# Designing an antibody Fv against a MerR-type protein from Lentilactobacillus

The antibody covered a mostly helical surface of its target, an HTH merR-type domain-containing protein from Lentilactobacillus. Aromatic and aliphatic side chains lay among polar and charged ones on this surface, with a few loop residues alongside. All structures and binding effects described here come from computation, not from laboratory measurement.

Target sequence: MKLTLNETAARFNVTPAVIDDYIKNGLVPSRTDATAVADFDETDMYWMDMVHCFIENGSSIDDVKQLIKHCNI

Starting Fv: VH: EVQLLESGGGLVQPGGSLRLSCAASGFSISGKNMSWVRQAPGKGLEWVSAIFSVFGFTYYADSVKGRFTISRDNSKNTLYLQMNSLRAEDTAVYYCAKHSFYLDYWGQGTLVTVSS VL: DIQMTQSPSSLSASVGDRVTITCRASQSGVIFFNWYQQKPGKAPKLLIYAIDRLESGVPSRFSGSGSGTDFTLTISSLQPEDFATYYCQQISVDLRWTFGQGTKVEIK

In silico complex, binder last:
């Protein structure tokens, strides 16, 4: 199953720009092309859900970015 | 303070079924990601299943796929693991845990014994 | 699949000793890496997350390091409460969550 950017944003109850920011900041390890903002599969959804949960619990995008960058060198 | 309490373990014959419960307090499981992890007696840890809040996606280890079903009841603040077609190798202590990039809160575990 | 192999499987040490535990991934692709401590009859407890970040309340004698496929947990001066089993854990990009087989640290 694949979702569009708009479908993904609707499921997270955020704007498409928020999802785009997640991708541009490298927060979705399954997305290696920061310009590919469509056709989100279950692996992408897993990582987005993890990131979104962190953000909703008070972490900044920069906090998550540093964690992923730190581990994934 | 976050607490997780598992229950529903017991002795069951091969091919049988059990339903495990994990009651959460100190946070709402609605909107959270949750996991089950098991540990066979004298053995290490094995991740079993996860349920994700936003999409309702469920994930299973290959060893249990098709036999186990993770679910939750938000009104009871409770996570479930329905275990069907149980085998001897499913004998373990089963833990629930709050799921993130790491497992920061764990319950105390419930023992499932699958034996003839 | 990424398998995590811990070394040693067990060790005996005295209070005050420096203890080093290693965990090796069978291939590249580890995105997150964590350490857990488990005492007999208790649930595991998060010790270190993201390779080298101590969970709240974890003493500074614990440290983590590593990159790529090789990761290390160090206890600089072993204390009586540190006798436990230690597990490493990785998450790969393909959603595989795997634990190492564990390292049991026992009193000498």

Residues are numbered sequentially along each chain, not by an antibody numbering scheme. Antibody residues are labelled heavy or light, and all others belong to the target.

At the start, heavy CDR-H2 lay against target Arg11, Phe12 and the stretch from Glu42 to Asp49, while CDR-H3 covered target Trp47, Met50 and Phe54. The light chain reached from target Pro29 and Trp47 to Leu67, His70 and Cys71. Each variant was made from the best design so far and compared with it.

## 1. Light positions 52 and 91

Light D52N + I91M left predicted binding essentially unchanged. Light Asn52 hydrogen-bonded to target His70 as the aspartate had, suggesting that this contact did not need a negative charge. Light Met91 stayed against target Trp47 and also reached Met50, with no net benefit. The starting design was kept.

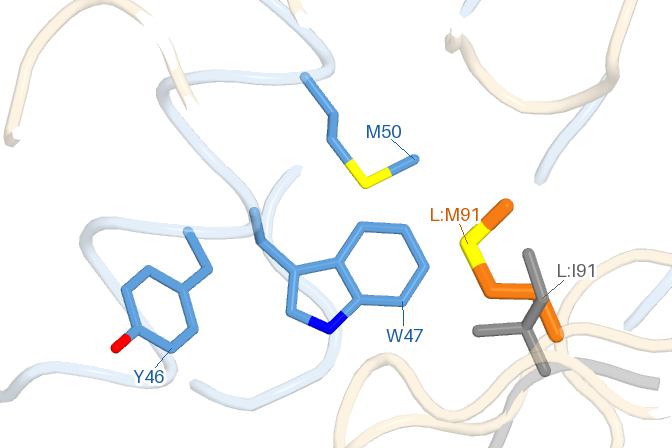
Light I91M beside target Tyr46, Trp47 and Met50, with the old side chain in gray, the new one in orange and target residues in blue. The close-ups each come from a single predicted structure, whose polar contacts are dashed; some don't hold up in repeat predictions, and the text doesn't count them.

## 2. Heavy position 32 and light position 95

Heavy K32Y + light L95P had a positive predicted effect. In CDR-H1, heavy Lys32 had only grazed target Asn57, whereas the tyrosine rested against Cys53. Light Pro95 kept the leucine's contact with target Tyr46 but gave up Thr43, and heavy Ser100 settled against target Phe54. Broader packing or a stiffer CDR-L3 could explain the gain. Both changes were carried forward.

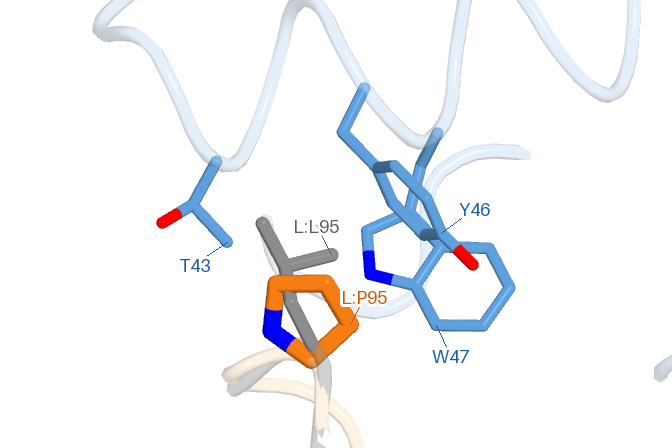
Light L95P with target Thr43, Tyr46 and Trp47.

## 3. Heavy position 59 and light position 32

With heavy Y59F + light F32K, predicted binding was sharply reduced. Heavy Tyr59 had lain against target Tyr46, and light Phe32 against Trp47, Leu67, Ile68 and Cys71. The variant could not be placed reliably on the target, so its contacts are unknown. A charged lysine would probably suit that hydrophobic patch poorly, though the missing tyrosine hydroxyl may also have mattered. The pair was dropped.

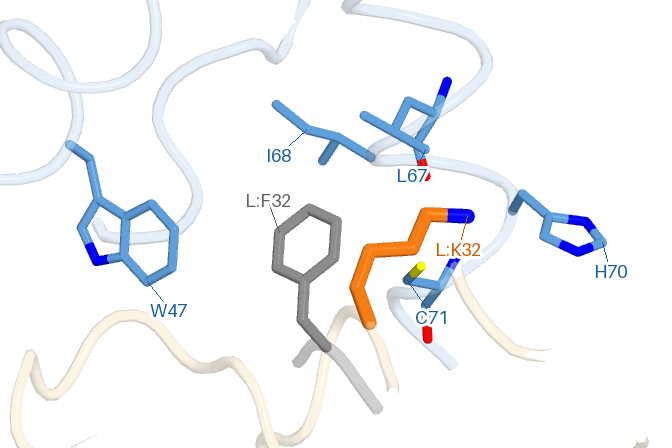
Light F32K, laid onto the earlier design's pose, with target Trp47, Leu67, Ile68, His70 and Cys71.

## 4. Light positions 92 and 94

Predicted binding was about unchanged by light S92A + D94S. Both CDR-L3 positions were marginal to the interface: light 92 brushed target Trp47 before and after, and light 94 traded a faint contact with Thr43 for one with Tyr46. Light Val93 lost its contact with target Pro29 at no evident cost. Neither change was retained.

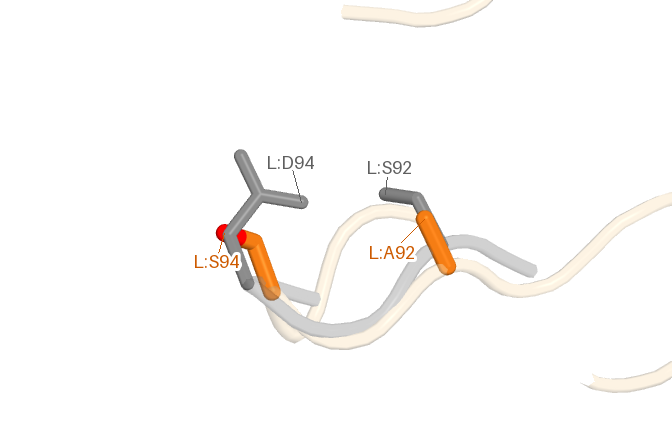
Light S92A + D94S, with no target residue close enough to be drawn.

## 5. Heavy positions 33 and 55

Heavy N33I + F55G made no appreciable difference to predicted binding. Heavy Gly55 gave up the ring's contacts with target Leu3, Arg11, Phe12 and Met45, and its backbone hydrogen bond moved from Asp49 to Arg11. Heavy Ile33 pressed against target Tyr46, Asp49 and Met50, where the asparagine had made little contact. Either the ring contributed little or the new packing offset its loss. The variant was set aside.

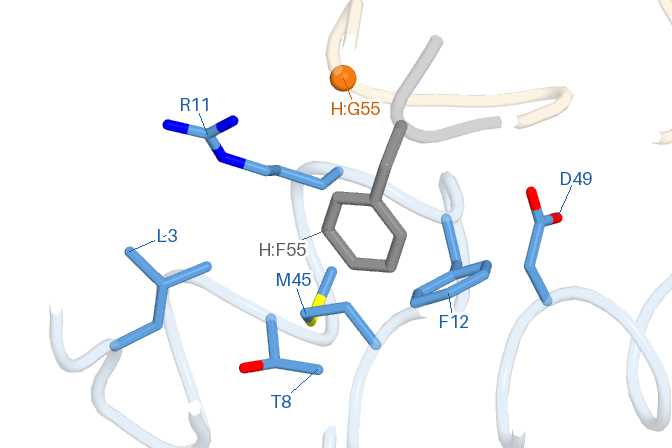
Heavy F55G with target Leu3, Arg11, Phe12, Met45 and Asp49.

## 6. Heavy positions 54 and 102

The predicted effect of heavy V54I + Y102E was negative. Heavy Ile54 reproduced the valine's contacts with target Arg11, Phe12 and Asp49. Heavy Glu102, however, made no lasting contact where the tyrosine had met target Phe54, and heavy Ser100 also left that ring. Replacing an aromatic partner with a carboxylate was the likelier cause. Both changes were discarded.

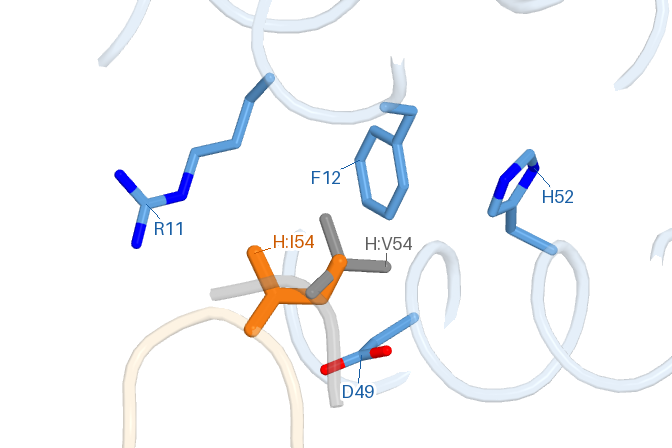
Heavy V54I with target Arg11, Phe12, Asp49 and His52.

## 7. Position 53 of each chain

After heavy S53T + light R53T, predicted binding was effectively unchanged. Heavy Thr53 preserved the serine's hydrogen bond to target Asp49, as another hydroxyl might be expected to. Light Thr53 lost the long arginine's contact with target Leu67 and only skimmed His70. A new hydrogen bond from heavy His99 to target Tyr46 may have compensated. The best design so far stood.

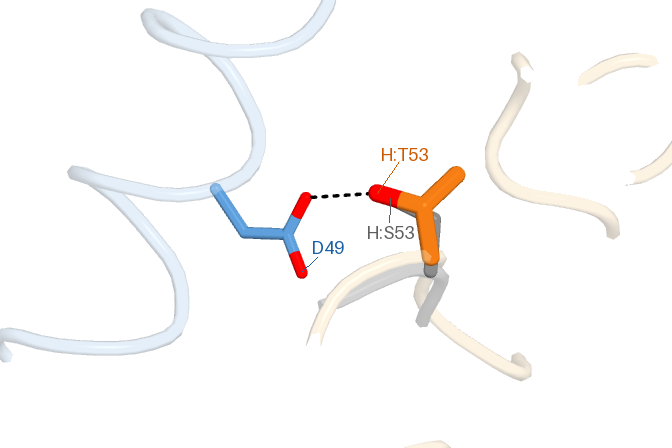
Heavy S53T with target Asp49.

## 8. Heavy position 59 and light position 32

Heavy Y59K + light F32S reduced predicted binding. Heavy Lys59 left target Tyr46 and hardly reached Glu42. Light Ser32 exchanged the ring's broad hydrophobic contact for a hydrogen bond to the backbone of target Leu67, and light Trp97 lost its bond to Tyr46. Polar contacts apparently did not make up for the lost packing, but the two positions again shared the blame. Neither change was kept.

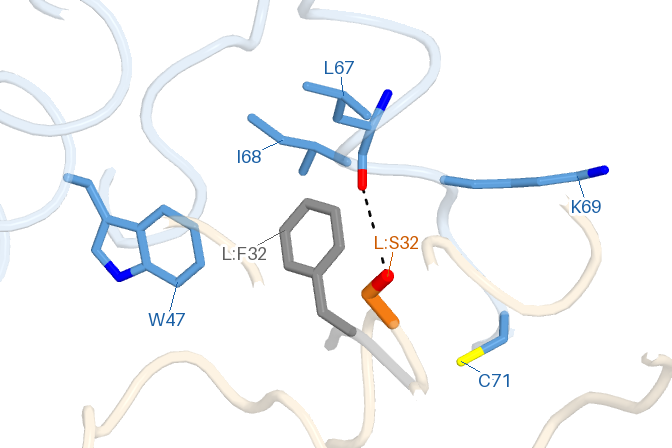
Light F32S with target Trp47, Leu67, Ile68 and Cys71.

## 9. Heavy positions 100 and 101

Predicted binding was reduced by heavy S100V + F101Y. Heavy Val100 added target Cys53 to the serine's contact with Phe54. Heavy Tyr101 stayed on Phe54 too, but lost the phenylalanine's contacts with target Trp47 and Met50. The added hydroxyl may have fitted badly in this nonpolar site and displaced the ring. The variant went no further.

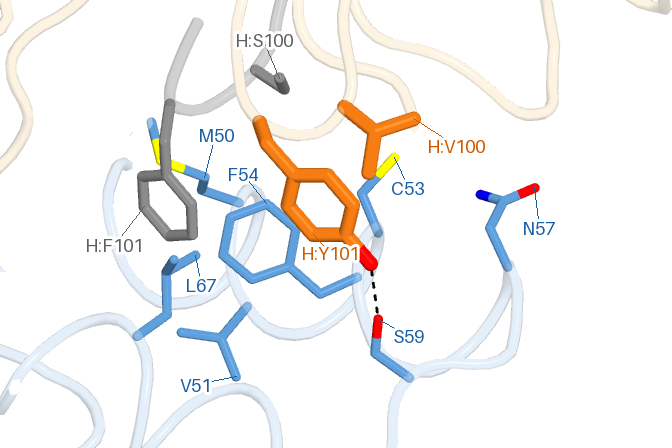
Heavy S100V + F101Y with target Met50, Val51, Cys53, Phe54 and Leu67.

## 10. Light positions 51 and 92

Light I51F + S92I had a negative predicted effect. Light Phe51 lay against target His70 instead of Cys71, while light Asp52 lost its hydrogen bond to His70 and light Phe32 lost Cys71. Light Ile92 remained as peripheral as the serine. The bulkier ring may therefore have disturbed its neighbours. The pair was not adopted.

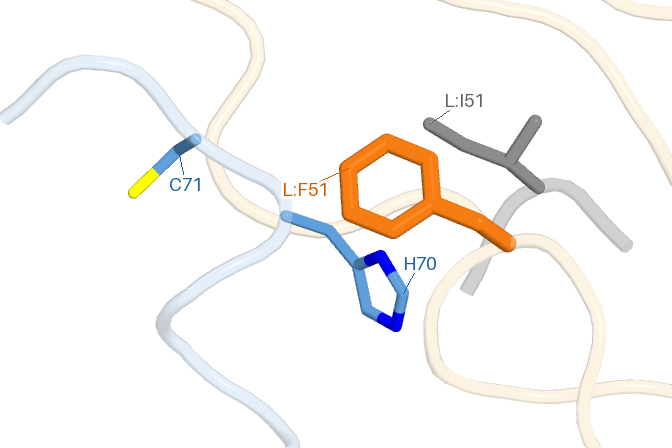
Light I51F with target His70 and Cys71.

## 11. Heavy position 52 and light position 31

For heavy F52L + light I31V, predicted binding was improved. Heavy Leu52 kept the phenylalanine's contacts with target Tyr46 and Asp49 but released Met50. Light Val31 touched target Pro29, whereas the isoleucine had touched Trp47. Heavy His99 gained both packing and a hydrogen bond with target Tyr46, so the smaller side chains may have allowed a closer fit. This became the best design so far.

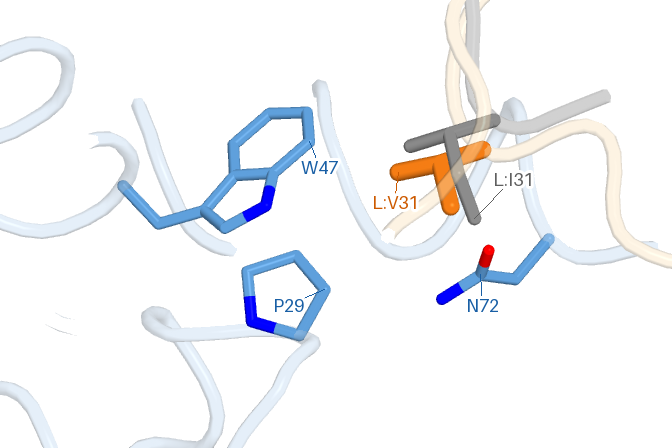
Light I31V with target Pro29, Trp47 and Asn72.

## 12. Heavy positions 33 and 99

With heavy N33I + H99Q, the predicted effect was negative. Heavy Ile33 turned the asparagine's faint contacts into packing against target Tyr46 and Met50. Heavy Gln99 still hydrogen-bonded to Tyr46 but lost the histidine's packing against both residues. Since N33I had been tolerated in variant 5, the lost imidazole ring was the stronger suspect. The changes were dropped.

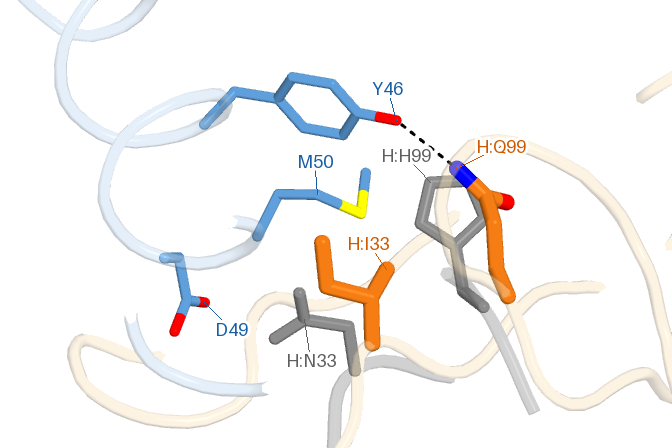
Heavy N33I + H99Q with target Tyr46, Asp49 and Met50.

## 13. Light positions 31 and 49

Light V31L + Y49D reduced predicted binding. Light Leu31 kept target Pro29 and added Trp47. In the framework, light Asp49 scarcely reached target Leu67, which the tyrosine had covered. Light Arg53 also lost Leu67, and heavy Phe101 lost target Ile68. A short, charged side chain was probably a poor partner for this aliphatic surface. The variant was left behind.

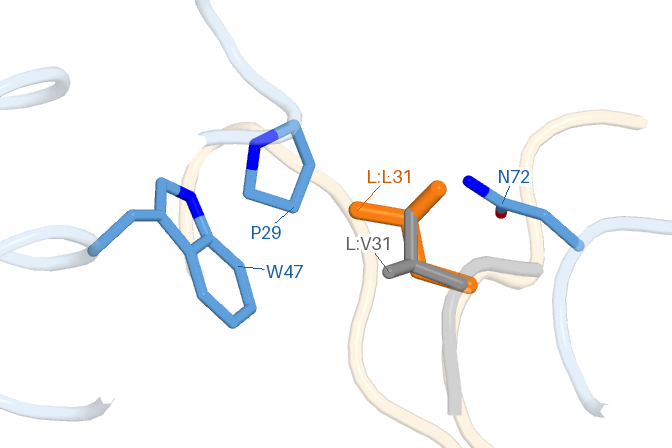
Light V31L with target Pro29, Trp47 and Asn72.

## 14. Light positions 32 and 97

Predicted binding stayed essentially unchanged with light F32L + W97V. Light Leu32 kept the phenylalanine's contact with target Cys71 and swapped Leu67 for Trp47. Light Val97 made no persistent contact, losing the tryptophan's hydrogen bond to target Tyr46. Set beside the lysine and serine variants, this suggested that light 32 needed hydrophobic bulk more than an aromatic ring. Neither change was carried forward.

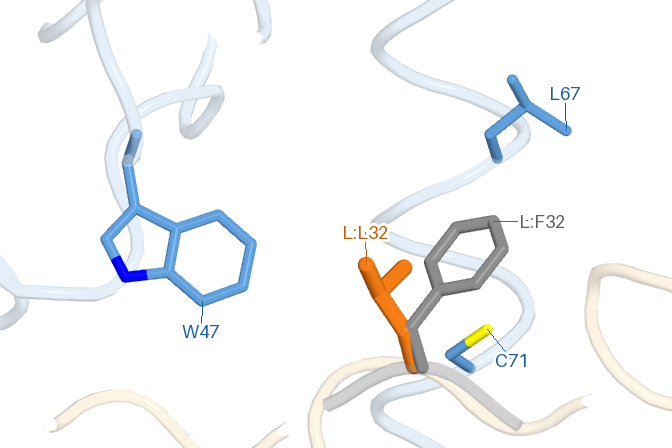
Light F32L with target Trp47, Leu67 and Cys71.

## 15. Heavy position 32 and light position 97

Heavy Y32Q + light W97V left predicted binding about unchanged. Heavy Tyr32 had rested against target Cys53 and hydrogen-bonded to Asn57, but the glutamine only grazed them. Light Val97 again lacked the bond to target Tyr46. Neither aromatic residue seemed essential, although gains such as heavy Phe101 reaching target Val64 may have masked a cost. The best design so far remained.

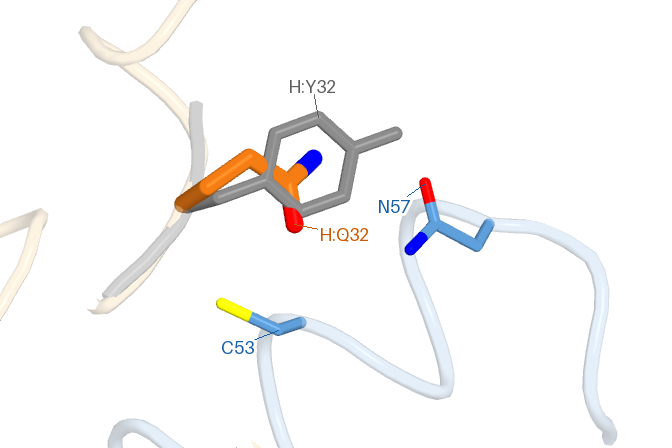
Heavy Y32Q with target Cys53 and Asn57.

## 16. Heavy positions 53 and 55

The predicted effect of heavy S53R + F55Q was positive. Heavy Arg53 lay against target Cys53 and gave up the serine's hydrogen bond to Asp49, which heavy Asn33 now supplied. Heavy Gln55 replaced the ring's packing with a backbone hydrogen bond to target Arg11, much as glycine had. Heavy Tyr59 gained contact with target Glu42 and a hydrogen bond to the Tyr46 backbone. The benefit may have come from this wider rearrangement, and both changes were kept.

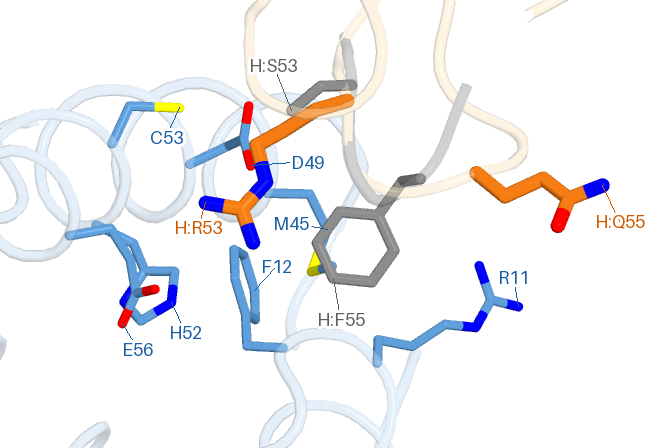
Heavy S53R + F55Q with target Arg11, Phe12, Met45, Asp49, Cys53 and Glu56.

## 17. Heavy positions 33 and 100

Heavy N33I + S100Q left predicted binding effectively unchanged. Heavy Ile33 stayed against target Met50 and traded the asparagine's hydrogen bond to Asp49 for packing. Heavy Gln100 lay against target Phe54, which the serine had only brushed. The lost bond and added packing may have cancelled out. The variant was not adopted.

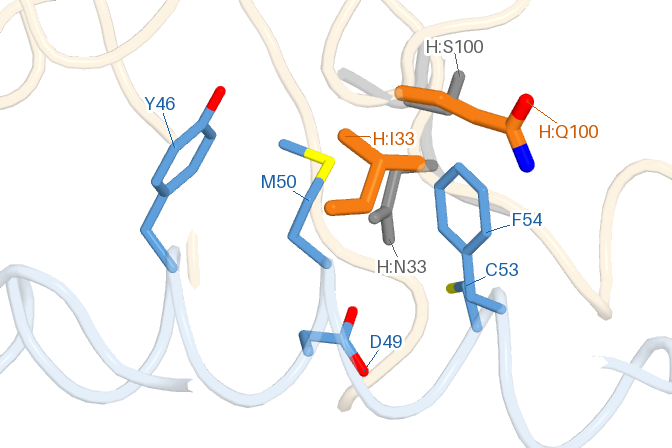
Heavy N33I + S100Q with target Tyr46, Asp49, Met50, Cys53 and Phe54.

## The final design and what the target favors

Variant 16 was the best overall, carrying heavy K32Y + F52L + S53R + F55Q and light I31V + L95P. Its predicted binding was greatly improved over the start, and its interface was modelled with confidence.

Final Fv: VH: EVQLLESGGGLVQPGGSLRLSCAASGFSISGYNMSWVRQAPGKGLEWVSAILRVQGFTYYADSVKGRFTISRDNSKNTLYLQMNSLRAEDTAVYYCAKHSFYLDYWGQGTLVTVSS VL: DIQMTQSPSSLSASVGDRVTITCRASQSGVVFFNWYQQKPGKAPKLLIYAIDRLESGVPSRFSGSGSGTDFTLTISSLQPEDFATYYCQQISVDPRWTFGQGTKVEIK

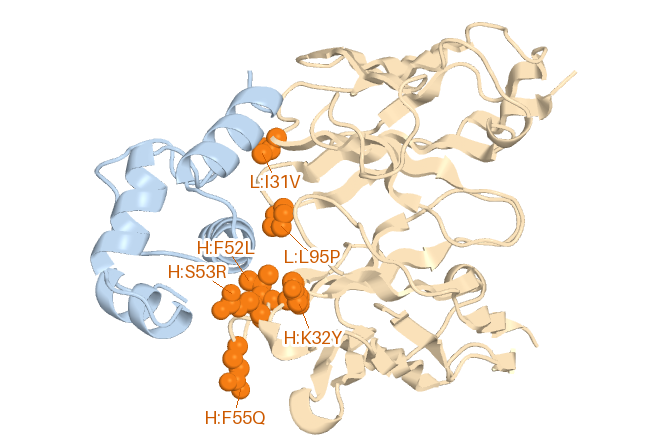
The final complex, with the target in pale blue, the binder in pale orange and side chains that differ from the start as orange spheres.

Because changes came in pairs, preferences at single positions are inferences. The predictions favored hydrophobic cover over target Trp47, Met50, Phe54, Leu67, Ile68 and Cys71. This came from phenylalanine at heavy 101, tyrosine at heavy 102 and light 49, phenylalanine or leucine at light 32, and isoleucine at light 51.

Around target Tyr46 and Asp49, they favored rings that both pack and hydrogen-bond, namely heavy Tyr59 and His99, beside leucine at heavy 52 and proline at light 95. Target His70 accepted either aspartate or asparagine at light 52. Near target Arg11, heavy 55 needed no ring, and glutamine there did best alongside arginine at heavy 53.

The predictions argued against charged or small polar residues on the hydrophobic surface, an added hydroxyl at heavy 101, a bulky ring at light 51, and replacing heavy Tyr59 or His99.